# Shaping a helical minibinder against a transcriptional repressor

The starting design was a 79-residue minibinder that laid two helices against its target, a transcriptional repressor or one domain of it. Every structure and every judgement of binding here came from computation, and none from experiment.

Target sequence: MPHKTQQRSSILEVMEELGRPVTPSELLKHASVKSPGLGLATVYRALKQLVKTGKSRKIEISGVPPHYEVFHKNDHHHFFVCEECLTMSVLDGCIGNFNKILPAGCRIKSHEVVIYGECKDCVN

Starting design: NEERREERREREVNRIIEMLMQEDYDEMQDELSEEFGKLYEANGGEWSEELEEAYDEAFDEAFDKMQKKLEALKEELLQ

Here is the predicted structure of the unmutated complex.
Amino acid sequence: MPHKTQQRSSILEVMEELGRPVTPSELLKHASVKSPGLGLATVYRALKQLVKTGKSRKIEISGVPPHYEVFHKNDHHHFFVCEECLTMSVLDGCIGNFNKILPAGCRIKSHEVVIYGECKDCVN
Amino acid sequence: NEERREERREREVNRIIEMLMQEDYDEMQDELSEEFGKLYEANGGEWSEELEEAYDEAFDEAFDKMQKKLEALKEELLQ
Repeated sequence: MPHKTQQRSSILEVMEELGRPVTPSELLKHASVKSPGLGLATVYRALKQLVKTGKSRKIEISGVPPHYEVFHKNDHHHFFVCEECLTMSVLDGCIGNFNKILPAGCRIKSHEVVIYGECKDCVN
Repeated sequence: NEERREERREREVNRIIEMLMQEDYDEMQDELSEEFGKLYEANGGEWSEELEEAYDEAFDEAFDKMQKKLEALKEELLQ
């Protein structure tokens, strides 16, 4: 059986390959291809540790199951959420210049944007 | 029409179960951390191999119980 550190590295690698936020159930589905017999308990255990060590972050948006993604410093994260299938996608960080709508004399320190809609597969 | 309604219902049930699973997992982790924190202190502040093995067993048992409960709920909701 793989070592716990090796299992965490494999799970992180799958998250990198997916390139988008995922739920634990989604992650298990994809990771099982490389690691047959991988259990949901192992995925949850790995994600807890990956978040604790700063290698992943948990994304909590109201009404949406928590998702997890690989954490990279200096990443700007804007998300699209499909309300039909709950798929979460990362939007291009060049969405716009928020300075134009800022009150005079204010400075941006951070921002998060969540856009809700229907993804390509769910639009009829 | 009926297939689209069933697909939407299945997606909604899956959303609910995923949310409940993650909520129950957080609660389970809090309970285990509290229990084994006490055992750790009673063991003189030492995380022995025996204590780690007991934790792993407790974790696997609690997770399995939680997962079976939510799988049963999912089946009920899809009826």

The binder's first helix made most of the contacts. Its Arg11 formed a salt bridge with target Glu84, while its Arg15 and Met19 lay against the loop around target Pro65. Binder Glu18 hydrogen-bonded to target Ser25, and binder Met21, Gln22 and Tyr25 gathered around target Tyr44. From the second helix, Phe59, Asp60 and Phe63 met the target helix bearing Leu40, Ala41, Tyr44 and Arg45. All replacements below were made in the binder.

## 1. Met21→Arg and Asp60→Phe

With Met21→Arg and Asp60→Phe, the modelled interaction got stronger, and this became the best design so far. Methionine had rested on target Tyr44. The longer arginine kept that contact, reached target Leu40 and hydrogen-bonded to target Ser25. On the second helix, phenylalanine gave up aspartate's salt bridge with target Arg45 and instead packed against that residue and Ala41.

An arginine offers an aromatic ring both a hydrocarbon stem and a flat charged tip, so Phe60 plausibly suited Arg45. Because the replacements came together, neither could claim the gain alone.

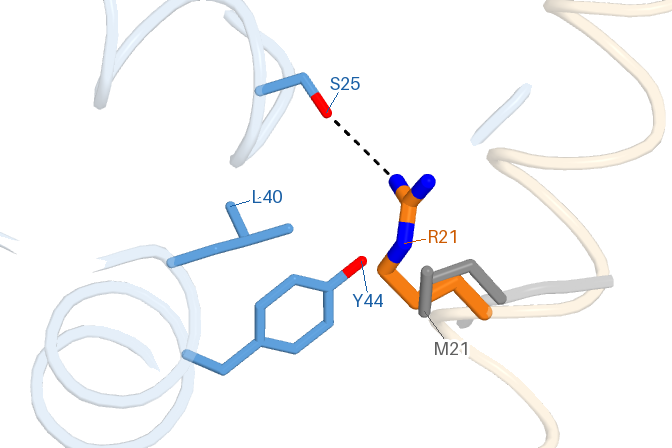
Met21→Arg is shown with the old side chain in gray, the new one in orange, and target Ser25, Leu40 and Tyr44 in blue. Each close-up shows one of several predicted models, with close polar atoms joined by dashes; the text follows the consensus of the predictions, so the two can differ.

## 2. Arg15→Val and Phe63→Asp

The pair Arg15→Val and Phe63→Asp was expected to hurt badly and was dropped. No reliable binding arrangement emerged. Arg15 had hydrogen-bonded to the backbone of target Gly63 and lain against Pro65 and Leu86, whereas valine has no polar group in its side chain. Phe63 had covered target Leu40, Ala41 and Tyr44, a largely nonpolar patch where a charged aspartate would be costly to bury. Either change could have been responsible.

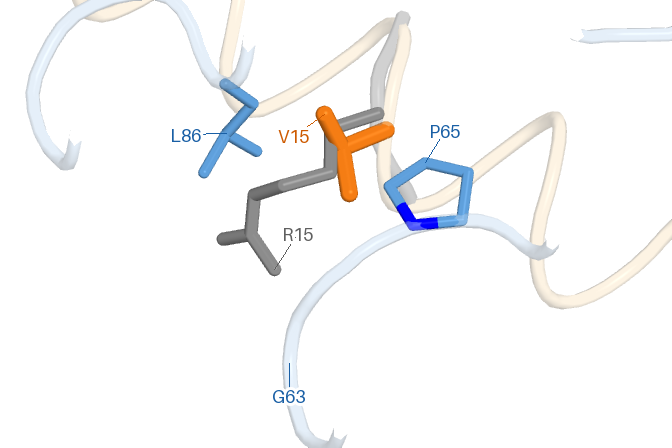
Arg15→Val is shown near target Gly63, Pro65 and Leu86, with the variant overlaid on the earlier design's pose.

## 3. Tyr25→Leu

Tyr25→Leu, on the first helix, made the modelled interaction much weaker and was not kept. The tyrosine had packed against target Tyr44 and Lys48, and with leucine the binder could not be placed with any certainty. As this was the only replacement, the loss belonged to position 25. A broad, flat ring probably supplied something that a smaller aliphatic side chain could not.

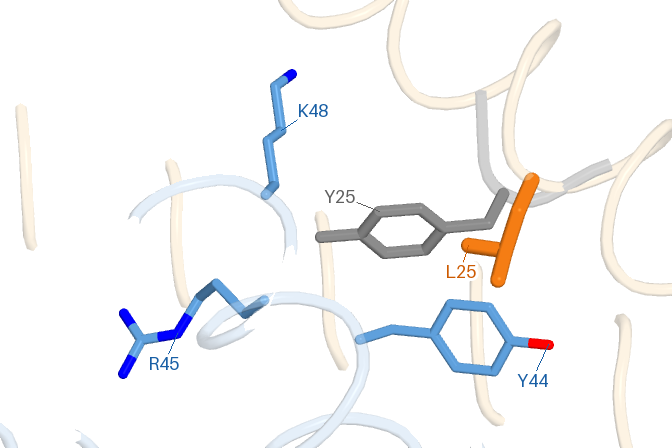
Tyr25→Leu is shown beside target Tyr44, Arg45 and Lys48.

## 4. Glu18→Lys and Arg21→Met

Combining Glu18→Lys with Arg21→Met left the modelled interaction far weaker, so the best design so far stood. The binder's position again became uncertain. Glu18 had lain against target Thr23 and Pro65, and both it and Arg21 had hydrogen-bonded to target Ser25. Lysine reversed the charge and could not accept a hydrogen bond as glutamate did. Methionine had already sat at position 21 in the starting design, which made lysine the likelier culprit.

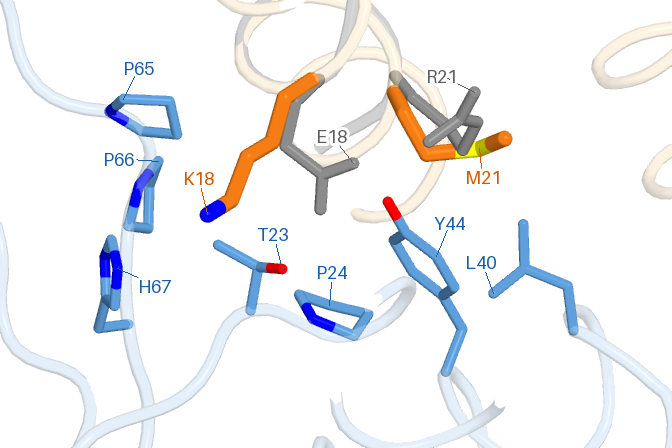
Glu18→Lys and Arg21→Met are shown near target Thr23, Pro24, Leu40, Tyr44 and Pro65, with the variant overlaid on the earlier design's pose.

## 5. Arg15→Asn and Gln29→Ala

Arg15→Asn with Gln29→Ala was expected to help, and the result took over as the best design so far. Asparagine retained the packing on target Pro65 and Leu86 but exchanged the hydrogen bond to Gly63 for bonds to the backbone of Cys85 and Leu86. A short amide can both donate and accept hydrogen bonds, which may have suited this nearby backbone.

Further along the first helix, Ala29 settled against target Lys48, which glutamine had only grazed. Binder Arg8 also gained packing on target Cys122. The share of each replacement remained unknown.

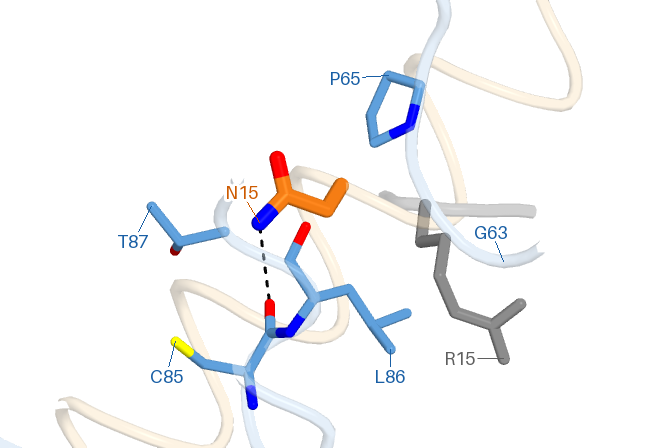
Arg15→Asn is shown among target Gly63, Pro65, Cys85, Leu86 and Thr87.

## 6. Glu12→Leu

The modelled interaction got stronger with Glu12→Leu, which was carried forward into a new best design so far. Glutamate had only brushed target Glu84, Cys85 and Leu86, while leucine packed against the last two. One helical turn away, binder Asn15 traded its hydrogen bond to the Leu86 backbone for one to target Thr87.

This gain could be assigned to a single replacement. It probably arose from covering nonpolar surface, and perhaps also from removing a negative charge near target Glu84.

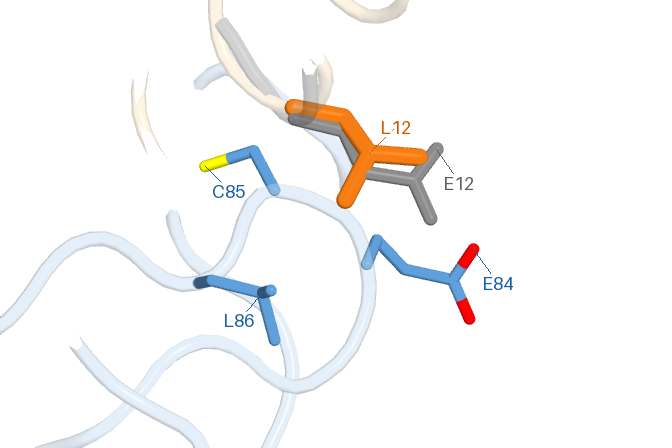
Glu12→Leu is shown next to target Glu84, Cys85 and Leu86.

## 7. Asp26→Gln and Gln67→Asn

Asp26→Gln and Gln67→Asn left the modelled interaction about the same and were not adopted. Asp26 had formed salt bridges with target Lys48 and Lys58, and the neutral glutamine found no lasting partner. Position 67 only skimmed target Leu40 with either side chain, and binder Gln22 lost its packing on target Tyr68. The salt bridges therefore seemed dispensable, perhaps because water competes well for charges at the rim of an interface.

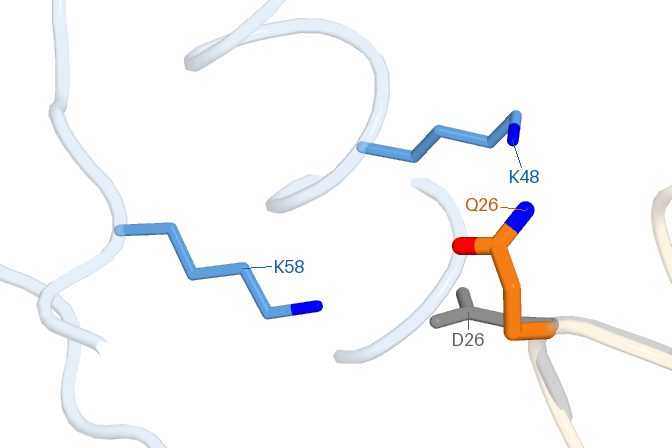
Asp26→Gln is shown with target Lys48 and Lys58.

## 8. Arg8→Met and Tyr55→Trp

A much weaker modelled interaction followed Arg8→Met and Tyr55→Trp, and both were discarded. Methionine lost arginine's hydrogen bond to the backbone of target Cys122, although it packed on Asp121 and Cys122, and binder Arg11 gained a salt bridge to that aspartate. On the second helix, Tyr55 had made only glancing contact with target Arg45, and tryptophan made no consistent contact with the target. These modest changes did not explain so large a loss.

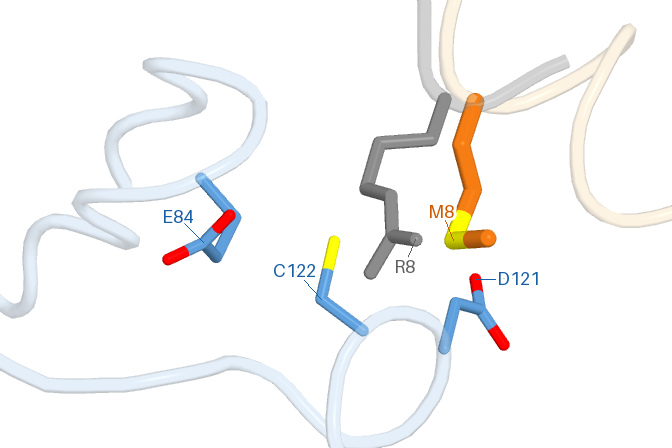
Arg8→Met is shown near target Glu84, Asp121 and Cys122.

## 9. Glu18→Phe and Phe63→Val

Glu18→Phe together with Phe63→Val was expected to hurt severely, and neither was retained. The prediction offered no dependable pose. A phenyl ring at position 18 could not reproduce glutamate's hydrogen bonds to the side chain and backbone of target Ser25. Valine at position 63 stayed nonpolar but was probably too small to span target Leu40, Ala41 and Tyr44. With both helices altered, the blame could not be divided.

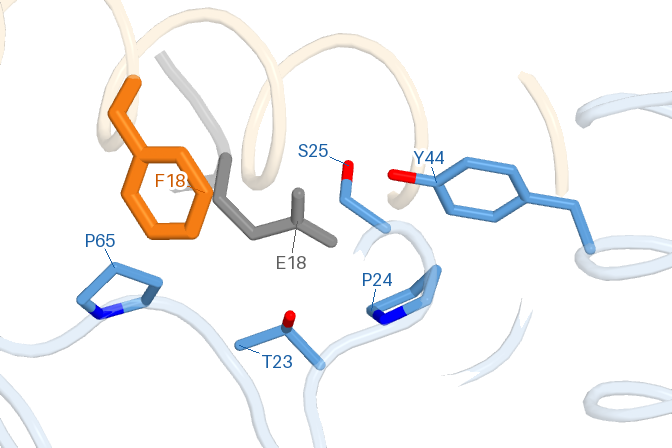
Glu18→Phe is shown among target Thr23, Pro24, Ser25, Tyr44 and Pro65.

## 10. Arg21→Met and Phe59→Tyr

Arg21→Met and Phe59→Tyr were expected neither to help nor to hurt, so the best design so far stayed in place. Methionine kept the contact with target Tyr44 but lost those with Ser25 and Leu40. Tyrosine packed on target Ala41 and Arg45 as phenylalanine had, and added hydrogen bonds to their backbone. Elsewhere, binder Gln22 lost its packing on target Tyr68, and binder Asp26 its salt bridge to Lys48. Either a gain had offset a loss or both replacements were nearly neutral.

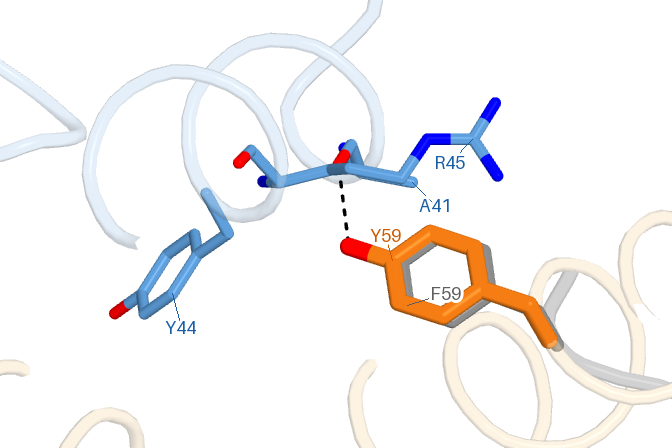
Phe59→Tyr is shown against target Ala41, Tyr44 and Arg45.

## 11. Phe59→Tyr

On its own, Phe59→Tyr left the modelled interaction essentially unchanged and was set aside. The same packing and backbone hydrogen bonds appeared at target Ala41 and Arg45, and binder Asp26 again lost its bridge to target Lys48. The hydroxyl's new bonds may only have repaid the cost of taking it out of water.

This also suggested that Arg21→Met had cost little in design 10. By inference, Phe60 was the likelier source of the gain in design 1.

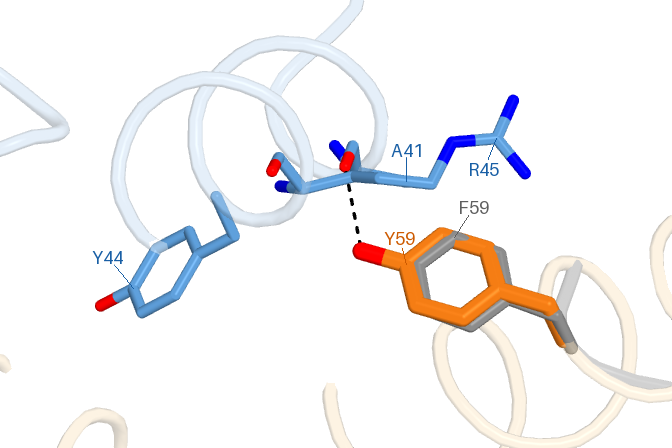
Phe59→Tyr is shown with target Ala41, Tyr44 and Arg45 nearby.

## 12. Arg8→His and Phe59→Tyr

Pairing Arg8→His with Phe59→Tyr made no clear difference to the modelled interaction, and the pair was not kept. Tyr59 behaved as before. Histidine still packed on target Cys122 but lacked arginine's hydrogen bond to its backbone. That bond thus appeared inessential, and its absence was unlikely by itself to account for the outcome of design 8.

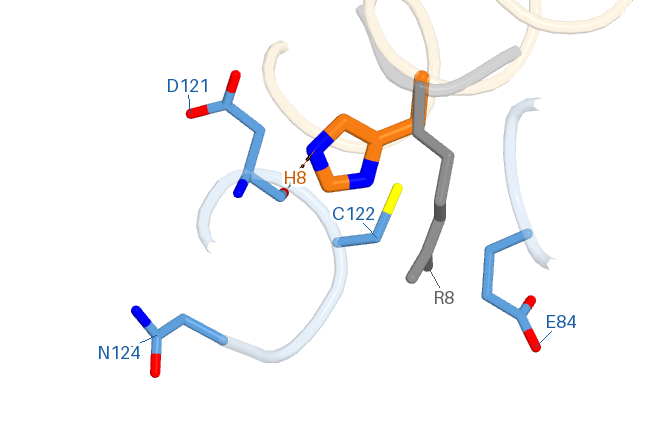
Arg8→His is shown near target Glu84, Asp121, Cys122 and Asn124.

## 13. Arg21→Ala and Glu52→Gln

The modelled interaction got weaker with Arg21→Ala and Glu52→Gln, and the best design so far was retained. Alanine scarcely reached target Tyr44 and lost Ser25 and Leu40 altogether. Binder Gln22 also came off target Tyr68, and binder Phe60 off Arg45. Neither residue at position 52 held a persistent target contact, which pointed toward position 21. Since methionine had been tolerated there, the likely need was a side chain long enough to lie on Tyr44.

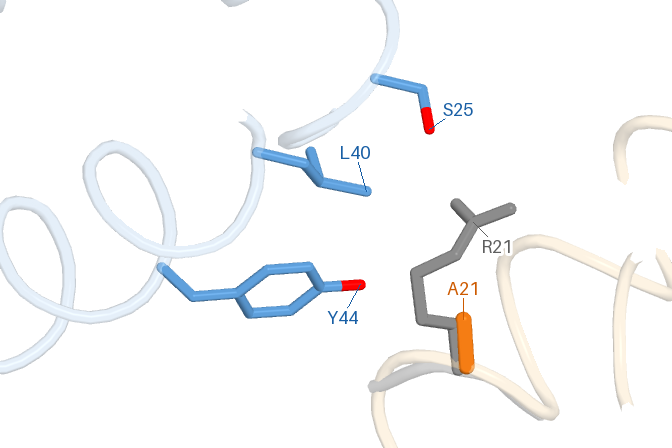
Arg21→Ala is shown facing target Ser25, Leu40 and Tyr44.

## 14. Glu18→Ile and Phe63→Tyr

Glu18→Ile and Phe63→Tyr weakened the modelled interaction greatly and went no further. The binder shifted on the target. Isoleucine kept none of glutamate's contacts, and Tyr63 packed only on target Leu40, leaving Ala41 and Tyr44. Binder Arg8 slipped off target Cys122, and binder Arg11 and Leu12 off Cys85. New contacts with target Glu84, Pro65 and Pro66 did not compensate. The lost hydrogen bonds at position 18, an added hydroxyl at the nonpolar patch, or both may have caused the move.

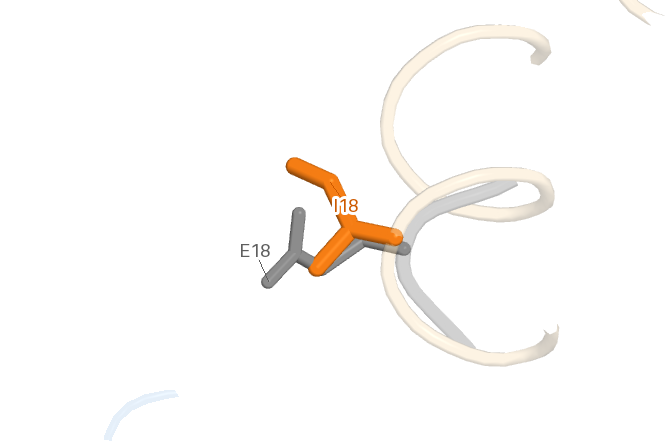
Glu18→Ile is shown with the old binder overlaid on the new pose and no target residue near enough to draw.

## 15. Glu18→Gln and Tyr55→Phe

Glu18→Gln with Tyr55→Phe was expected to hurt and was not carried forward. Glutamine preserved the packing on target Thr23 and Pro65 but hydrogen-bonded to Thr23 instead of Ser25. Binder Gln22 lost its packing on target Pro24 and Tyr44 and its bond to the Pro66 backbone, while Phe55 gained packing on target Arg45.

Glutamine nearly matches glutamate in shape, so the result hinted that the carboxylate itself mattered, although a contribution from Phe55 could not be excluded.

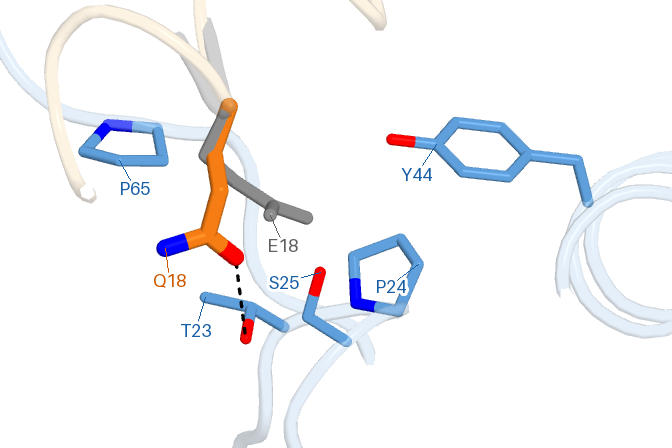
Glu18→Gln is shown among target Thr23, Pro24, Ser25, Tyr44 and Pro65.

## 16. Tyr25→Met

Tyr25→Met gave a weaker modelled interaction and was not adopted. Methionine still packed on target Tyr44, which gained hydrogen bonds to the binder at positions 25 and 26. However, binder Arg21 and Gln22 lost their packing on that ring, and binder Glu18 lost its bond to the backbone of target Ser25. Taken with the leucine result, this suggested that binder Tyr25 helped to hold its neighbours in place around target Tyr44.

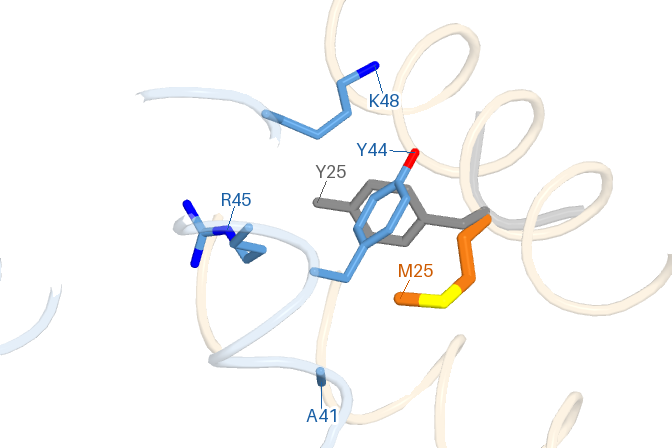
Tyr25→Met is shown beside target Ala41, Tyr44, Arg45 and Lys48.

## The resulting design

Design 6 was the best overall, carrying Glu12→Leu, Arg15→Asn, Met21→Arg, Gln29→Ala and Asp60→Phe. Its modelled interaction was far stronger than that of the starting design, and its interface was predicted with confidence.

Final design: NEERREERRERLVNNIIEMLRQEDYDEMADELSEEFGKLYEANGGEWSEELEEAYDEAFFEAFDKMQKKLEALKEELLQ

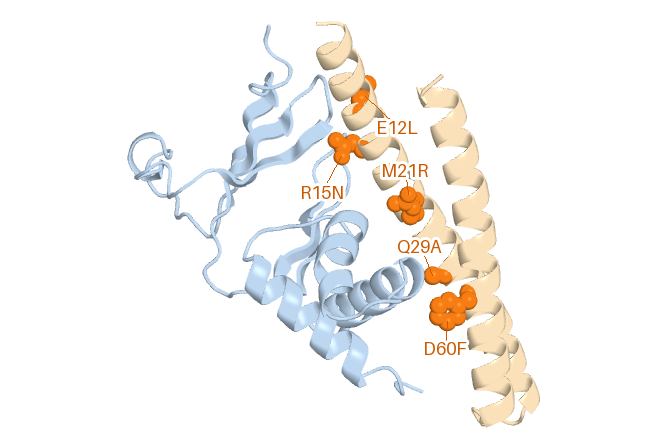
The whole final complex is shown with the target in pale blue, the binder in pale orange and the side chains that differ from the start as orange spheres.

## What the target wanted from a binder

Around target Tyr44, the predictions favored tyrosine at binder position 25 and a long side chain, arginine or methionine, at 21. Binder Gln22 and Met19 tied this region to the target's Pro65 loop, though neither was varied. Glutamate was favored at 18, probably for its hydrogen bonds to target Ser25, and phenylalanine at 63, over target Leu40 and Ala41. Every design altering either was predicted to bind more weakly, but each also carried a second replacement.

Beside target Ala41 and Arg45, the favored designs had aromatic rings at binder positions 59 and 60, with phenylalanine or tyrosine serving at 59. Near target Cys85 and Leu86, the predictions favored nonpolar leucine at 12, and the short amide at 15, introduced along with Ala29, fitted the adjacent backbone.

The predictions argued against removing the ring at 25 and, less directly, against shortening 21 to alanine, losing the carboxylate at 18, or making 63 smaller or more polar. An extra hydrogen bond at 59 brought no predicted benefit, and the salt bridges at 26 appeared optional.